How does a small protein grip a surface where greasy methionines and a proline lie among positively charged lysines and arginine? Nonpolar groups gain from being buried, while charged ones need water or a polar partner. This is the problem posed by a site on large ribosomal subunit protein uL24, here from environmental samples. The binder is a 113-residue nanobody. Every structure and binding effect described below is computed, not measured.

Target sequence: MEYPRYKVRKDDNVMVMKGKAKGKTGRVVRVIPESAKLIVEKLNMAKRHYKPSKKYPHGGIVEKELPIAVANVMILCGKCKGPVRIGRKLLGDGKKVRYCKSCKEVFDK

Starting binder: EVQLVESGGGVVQPGGSLRLSCVASRIDISKTLMAWYRQTPGNQRDWLATIINRGVTVYADSVKGRFTVSRDNAKNTVYLQMNSLRPEDTALYYCRDTDYVYWGQGTLVTVSS

The predicted pose of the binder on its target:
């Protein structure tokens, strides 16, 4: 099986390590594989001006999460409570899982 | 075997400052993830701060703005500058190479009047 491209998956808790959102944490709500980016809930917010349309007859301003590069986040380990690096290993049943390199806790169940 | 030696702990009054040092041997801290933790009796170790190989630092909310992690690659040493200390900061402080599951022996910080 090919090595997975990303260390981060939907619903992981992550900390942003670089940029304007540095040090902030949040849950990954979407992974964008094509550009190696992800959307983190309520992080990296930008205001978007919508022109008048059927959906927004008067236009308006909406805050939206902009994509964050996967290389700029780290997973938060629930047991370590801080950013960690991950490893990958095969379990006895052949399942490939991610684990916390710091405390060895398996993330994927 | 990797060794991490913490020092700089002591007794300090509330509002005071201390600078902790962590001297590493047999690893190159410029290429690893180094972190500070603290532990009170009967509790698990709590994460405080991490510094990565490019010098990026991140902090737990409980210490943001009061604690600063830094390093001196020539001395293979990580520092924790602790300012505005509170009685709740009383603990045994550890540095750690988070990529290799190593703990130092810790240095005790006591904040009391």
């Amino acid at each position: 099986m090919e090595y997975p491209r990303y260390k981060v998956r939907k619903d992981d808790n992550v900390m942003v390590m670089k940029g304007k959102a540095k040090g902030k944490t949040g849950r990954v709500v979407r992974v964008i594989p094509e550009s190696a980016k992800l959307i983190v809930e309520k992080l990296n917010m930008a205001k978007r001006h919508y022109k008048p349309s059927k959906k927004y007859p008067h236009g308006g301003i909406v805050e939206k999460e902009l994509p964050i590069a996967v290389a700029n986040v780290m997973i938060l380990c629930g047991k370590c409570k801080g950013p960690v690096r991950i490893g990958r290993k095969l379990l006895g049943d052949g399942k490939k899982v991610r684990y916390c390199k710091s405390c060895k806790e398996v993330f994927d169940k | 075997e990797v060794q991490l030696v913490e020092s700089g702990g002591g007794v300090v009054q509330p509002g005071g400052s201390l600078r902790l040092s962590c001297v590493a041997s047999r690893i190159d801290i410029s290429k690893t993830l180094m972190a500070w933790y603290r532990q009170t009796p009967g509790n698990q170790r709590d994460w405080l701060a991490t510094i990565i190989n490019r010098g990026v630092t991140v902090y737990a909310d409980s210490v943001k703005g009061r604690f600063t992690v830094s390093r001196d690659n020539a001395k293979n040493t990580v520092y924790l500058q602790m300012n505005s200390l509170r009685p709740e900061d009383t603990a045994l402080y550890y540095c750690r190479d988070t990529d290799y599951v190593y703990w130092g022996q810790g240095t005790l910080v006591t904040v009391s009047s």

Residues are numbered sequentially along each chain, not by an antibody scheme. Each step edits the working design, meaning the best so far.

## Step 1: V58I

The binder's Val58, in CDR2, rests against target Met15 and Met17. Does V58I weaken or strengthen the predicted association?

It weakens it. The variant has no reliable placement, so contacts cannot show what the extra carbon does.

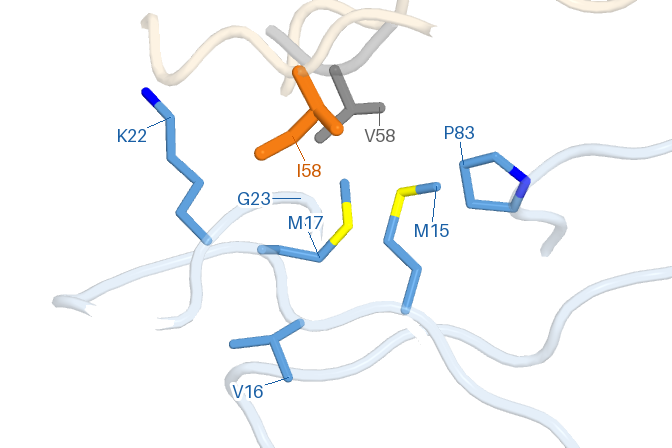
V58I near target Met15 and Met17, with the old side chain gray, the new one orange and target residues blue. Dashes in these pictures mark polar contacts in a single prediction; the text goes by what most predictions agree on, which may be fewer bonds.

## Step 2: L33S

Leu33 in CDR1 lies against target Met74 and Arg85. Does L33S make the modelled binder less effective?

Yes, less effective, and its position becomes uncertain. Serine is probably too small and polar to replace leucine's packing.

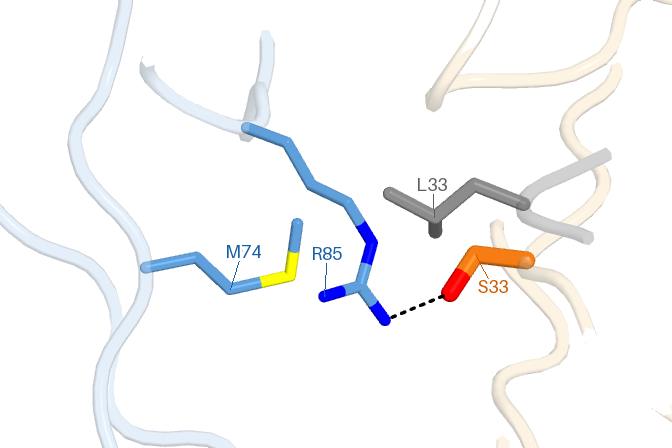
L33S beside target Met74 and Arg85.

## Step 3: T50N+T98I

Thr50 in CDR2 grazes target Pro83, while Thr98 in CDR3 brushes target Lys101 and Ser102. Does T50N+T98I reduce predicted affinity?

Yes, it seems to decrease. No dependable complex emerges, and either edit could be responsible.

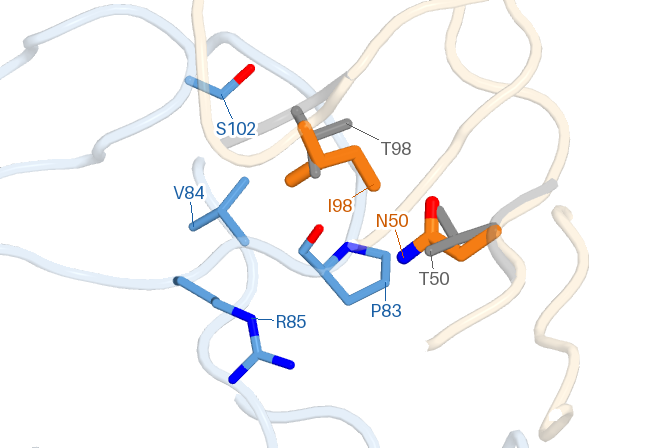
T50N+T98I laid onto the earlier design's pose, near target Pro83 and Ser102.

## Step 4: V56I+Y100K

Val56 in CDR2 just reaches target Met17 and Lys22, and Tyr100 in CDR3 has no lasting contact. Is the V56I+Y100K version predicted to bind better than the working design?

Yes, and both edits are carried forward. Ile56 packs against target Lys18, Lys100 skims target Ser102, and binder Asp99 adds packing to its salt bridge with target Arg85. Isoleucine's extra reach may help, but the edits' effects cannot be separated.

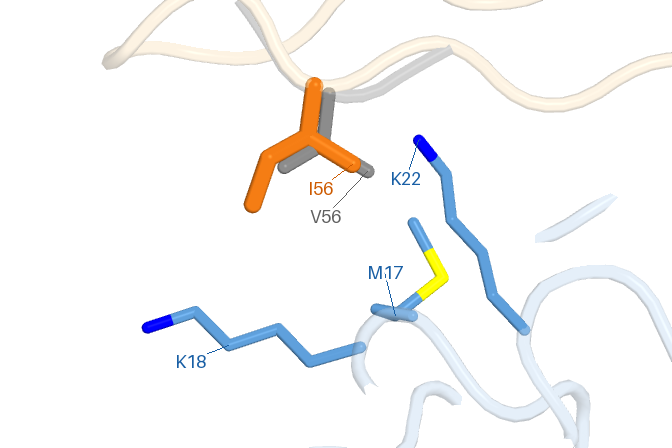
V56I among target Met17, Lys18 and Lys22.

## Step 5: V101S

Val101 in CDR3 leans on target Lys104. Does V101S strengthen or weaken the computed complex?

It strengthens it, and the edit stays. Ser101 hydrogen-bonds to the backbone of target Ser102. The backbone of binder Thr98 also bonds to that serine, and binder Thr50 settles against target Pro83. A small hydroxyl side chain seems to suit this loop's exposed backbone.

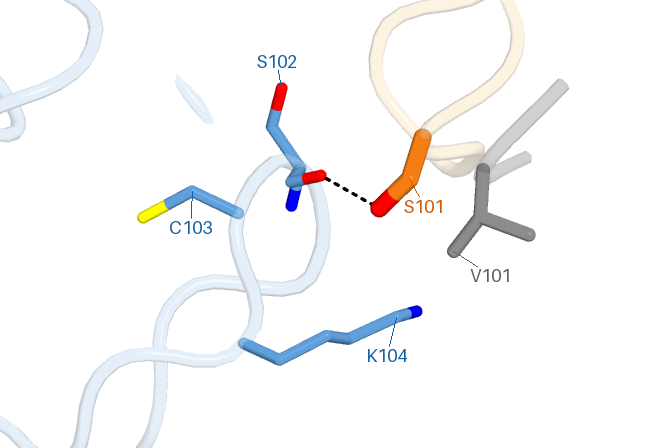
V101S beside target Ser102, Cys103 and Lys104.

## Step 6: V58I

Binder Val58 now contacts target Met15, Met17 and Lys22. In this setting, does V58I weaken or strengthen the predicted association?

It weakens it again. Ile58 keeps those neighbours and adds target Gly23, but the binder's newly gained Thr50 and Thr98 contacts vanish. The extra bulk may nudge the binder out of its seat.

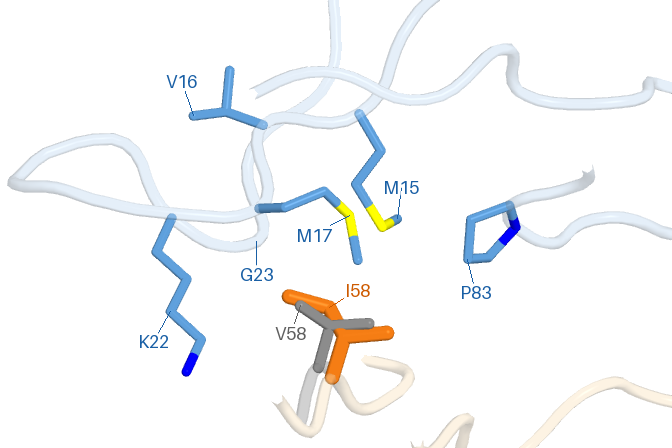
V58I with target Met15, Met17, Lys22 and Gly23.

## Step 7: D99T+S101L

In CDR3, Asp99 forms a salt bridge with target Arg85, and Ser101 bonds to the backbone of target Ser102. Does D99T+S101L make the modelled binder less effective?

Yes, far less, with no trustworthy pose. Threonine lacks the charge and leucine the hydroxyl, and either loss could matter.

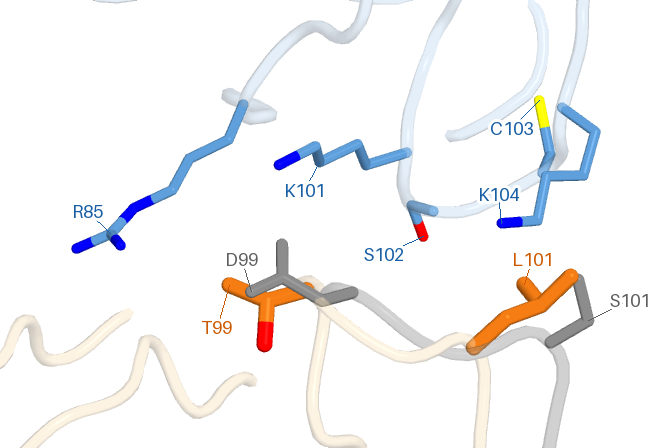
D99T+S101L near target Arg85, Ser102 and Lys104.

## Step 8: R96V+D99E

Arg96 in CDR3 hydrogen-bonds to target Ser102, including its backbone, while binder Asp99 pairs with target Arg85. Does R96V+D99E reduce predicted affinity?

Yes, it seems to fall. Glu99 keeps the salt bridge, but Val96 makes no stable contact. Binder Tyr37, Gln44 and Ile56 gain packing, while its Thr50 and Thr98 contacts disappear. The interface appears to shift, though neither edit can be singled out.

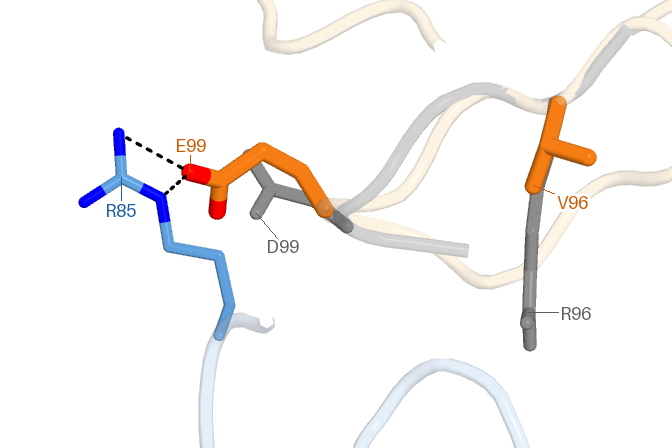
R96V+D99E with target Arg85, the old binder laid onto the new pose.

## Step 9: D99Q

Binder Asp99 lies against target Arg85 and pairs with its charge. Is the D99Q version expected to bind better than the working design?

No, it is predicted to be much poorer, and it cannot be placed reliably. Glutamine can hydrogen-bond but is neutral, which suggests that the negative charge matters here.

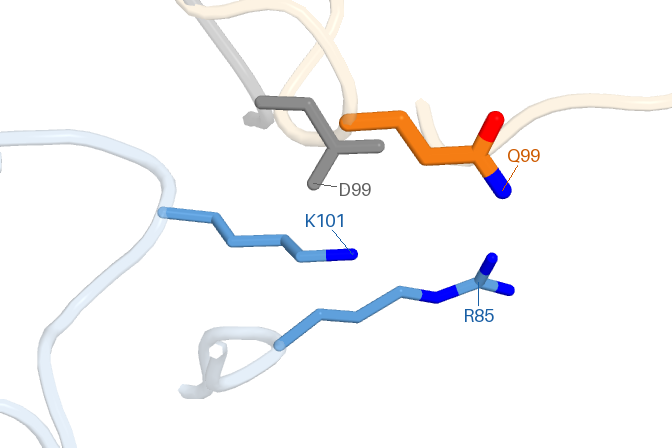
D99Q beside target Arg85 and Lys101.

## Step 10: N53T+R96V

Asn53 in CDR2 grazes target Arg85, and binder Arg96 bonds to target Ser102. Does N53T+R96V strengthen or weaken the computed complex?

It does neither, so the working design stands. Thr53 still only grazes the arginine, and the hydrogen bonds from binder positions 96 and 98 are lost. The contacts do not explain why this costs so little. It hints that D99E contributes to the decline in step 8, unless N53T compensates here.

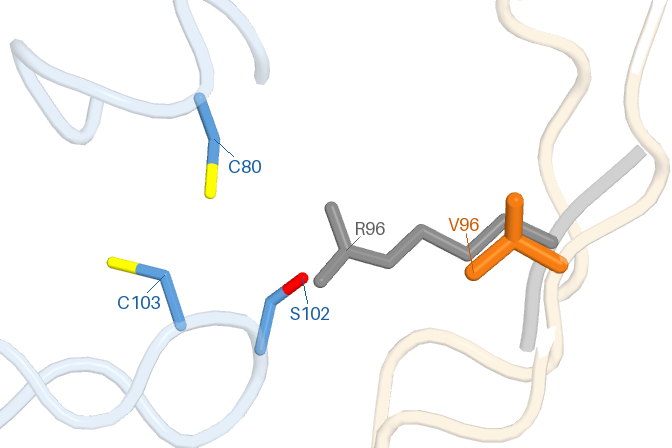
R96V near target Cys80, Ser102 and Cys103.

## Step 11: R96K

Binder Arg96 both presses on target Ser102 and hydrogen-bonds to it. Does R96K weaken or strengthen the predicted association?

It strengthens it, and the edit is kept. Lys96 preserves the hydrogen bonds without the packing, while binder Leu33 loses target Arg85 and binder Thr98 loses its backbone bond. The slimmer lysine may fit more comfortably, but the contacts alone do not explain the gain.

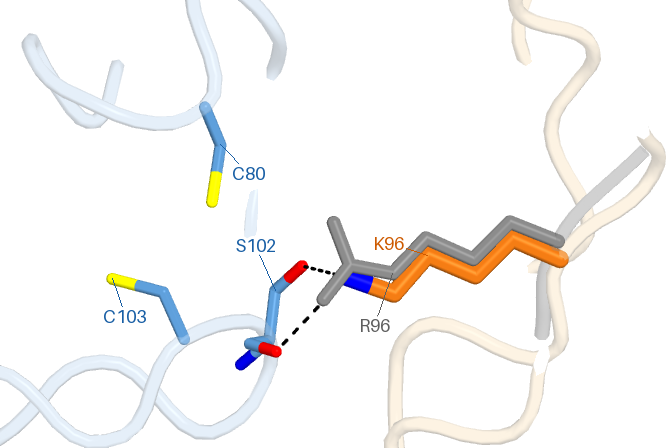
R96K near target Cys80, Ser102 and Cys103.

## Step 12: T32G+I56W

Thr32 in CDR1 has no consistent partner, and binder Ile56 rests on target Lys18. Does T32G+I56W reduce predicted affinity?

No, it seems steady, and neither edit is adopted. Gly32 remains unengaged, Trp56 covers target Met17 and Lys18, and binder Thr98 packs against target Ser102. Position 56 apparently has room for bulk.

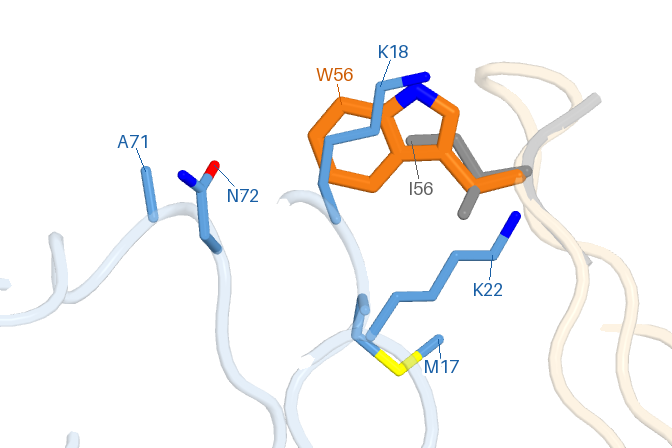
I56W with target Met17, Lys18 and Lys22.

## Step 13: V58H

Binder Val58 sits among target Met15, Met17 and Lys22. Is the V58H version a better predicted binder than the working design?

No, it is far poorer in the prediction, with no settled pose. A larger, polar ring probably fits badly against the methionines, where even isoleucine is disfavoured.

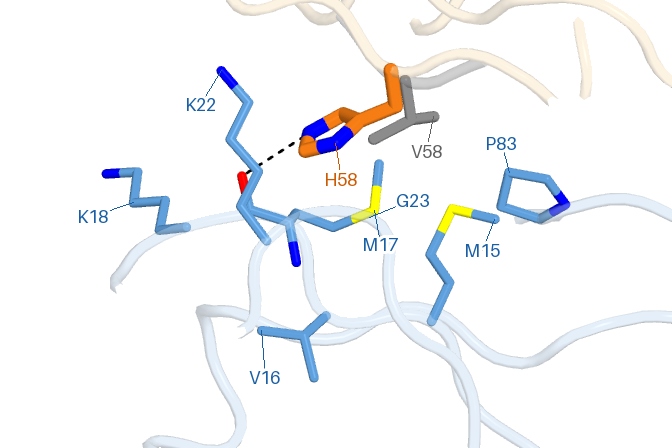
V58H among target Met15, Met17, Lys22 and Pro83.

## Step 14: T50F

Binder Thr50 lies against target Pro83. Does T50F strengthen or weaken the computed complex?

It weakens it greatly, leaving no credible arrangement. Aromatic rings often stack well on proline, but there is probably too little space here.

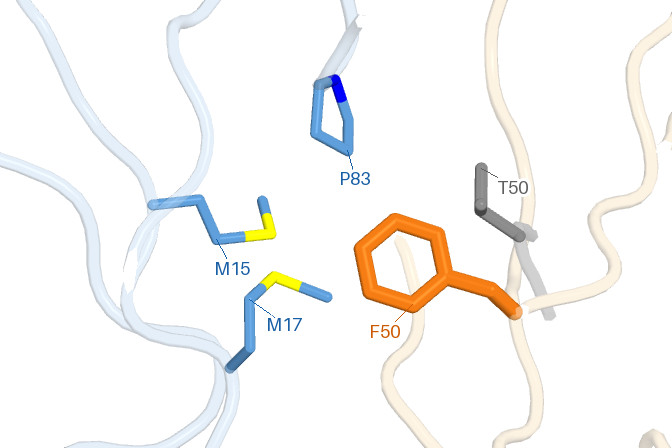
T50F beside target Met15, Met17 and Pro83.

## Step 15: T57V+T98R

Thr57 in CDR2 hydrogen-bonds through its backbone to target Lys22, and binder Thr98 lightly touches target Lys101 and Ser102. Does T57V+T98R weaken or strengthen the predicted association?

It weakens it sharply, and the binder's placement is unresolved. Valine could in principle keep a backbone bond, so a bulky arginine facing a positive surface is a plausible cause, though it is not tested alone.

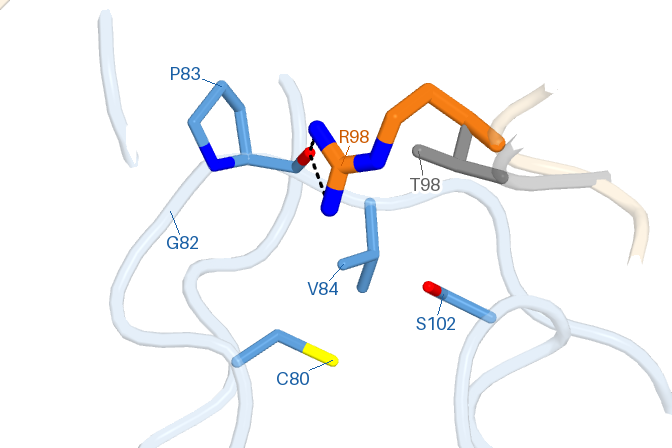
T98R near target Cys80, Pro83, Val84 and Ser102.

## Step 16: S101D

Binder Ser101 bonds to the backbone of target Ser102. Does S101D make the modelled binder less effective?

No, it is about equally effective, and serine stays. Asp101 trades that bond for packing on target Cys103 and Lys104. Binder Leu33 regains target Arg85, while binder Lys96 loses a hydrogen bond and Asp99 its packing. These changes may roughly cancel.

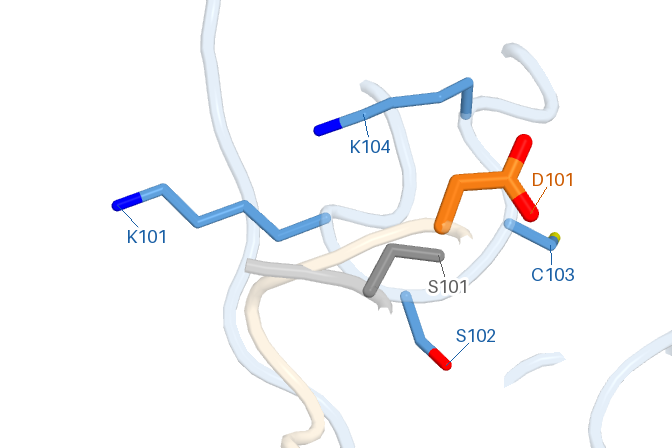
S101D beside target Ser102, Cys103 and Lys104.

## Step 17: N53P+R54D

In CDR2, Asn53 just reaches target Arg85, and Arg54 holds no regular contact. Does N53P+R54D reduce predicted affinity?

No, it seems to increase, and both edits are kept. Pro53 packs against target Arg85, and Asp54 brushes target Lys18. Proline may stiffen the loop and aspartate may complement the positive surface, but their shares are unknown.

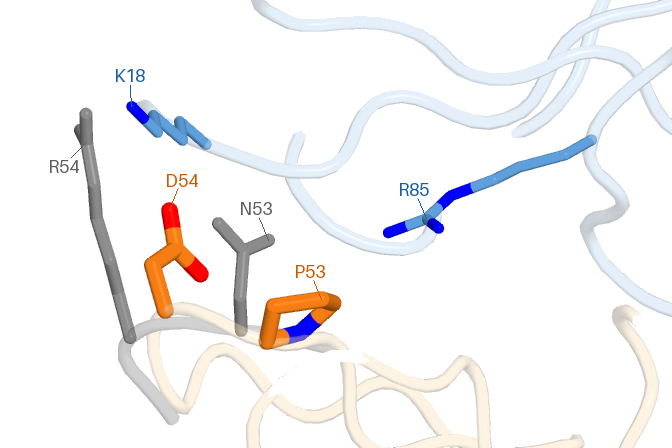
N53P+R54D with target Lys18 and Arg85.

## What the predictions favour

The overall best design carries N53P+R54D+V56I+R96K+Y100K+V101S. It is predicted to bind far better than the starting design, with a confidently modelled interface.

Final binder: EVQLVESGGGVVQPGGSLRLSCVASRIDISKTLMAWYRQTPGNQRDWLATIIPDGITVYADSVKGRFTVSRDNAKNTVYLQMNSLRPEDTALYYCKDTDKSYWGQGTLVTVSS

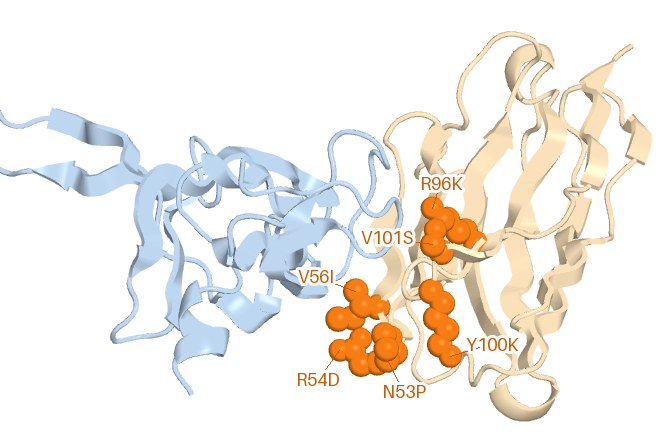
The whole final complex, with the target pale blue, the binder pale orange and side chains that differ from the start as orange spheres.

The predictions favour a closely fitted, largely nonpolar centre. Binder Trp47, Thr50, Ile52 and Val58 together cover target Met15, Met17 and Pro83, and binder Leu33 covers target Met74, Val84 and Arg85. Isoleucine suits binder position 56, against target Met17 and Lys18, where tryptophan also appears tolerated.

Around this centre, they favour acids facing the target's basic residues: binder Asp99 with Arg85, and framework Asp46 with Lys81. Target Ser102 takes hydrogen bonds from binder Lys96, Ser101 and the Thr98 backbone. Lysine does better than arginine at binder position 96, and serine or aspartate serves at 101. Proline and aspartate are favoured as a pair at binder positions 53 and 54.

The predictions argue against enlarging binder Val58, placing a bulky ring at 50, shrinking Leu33 to a polar residue or neutralising Asp99. Larger residues at binder position 98 also look risky, though they appear only alongside other edits.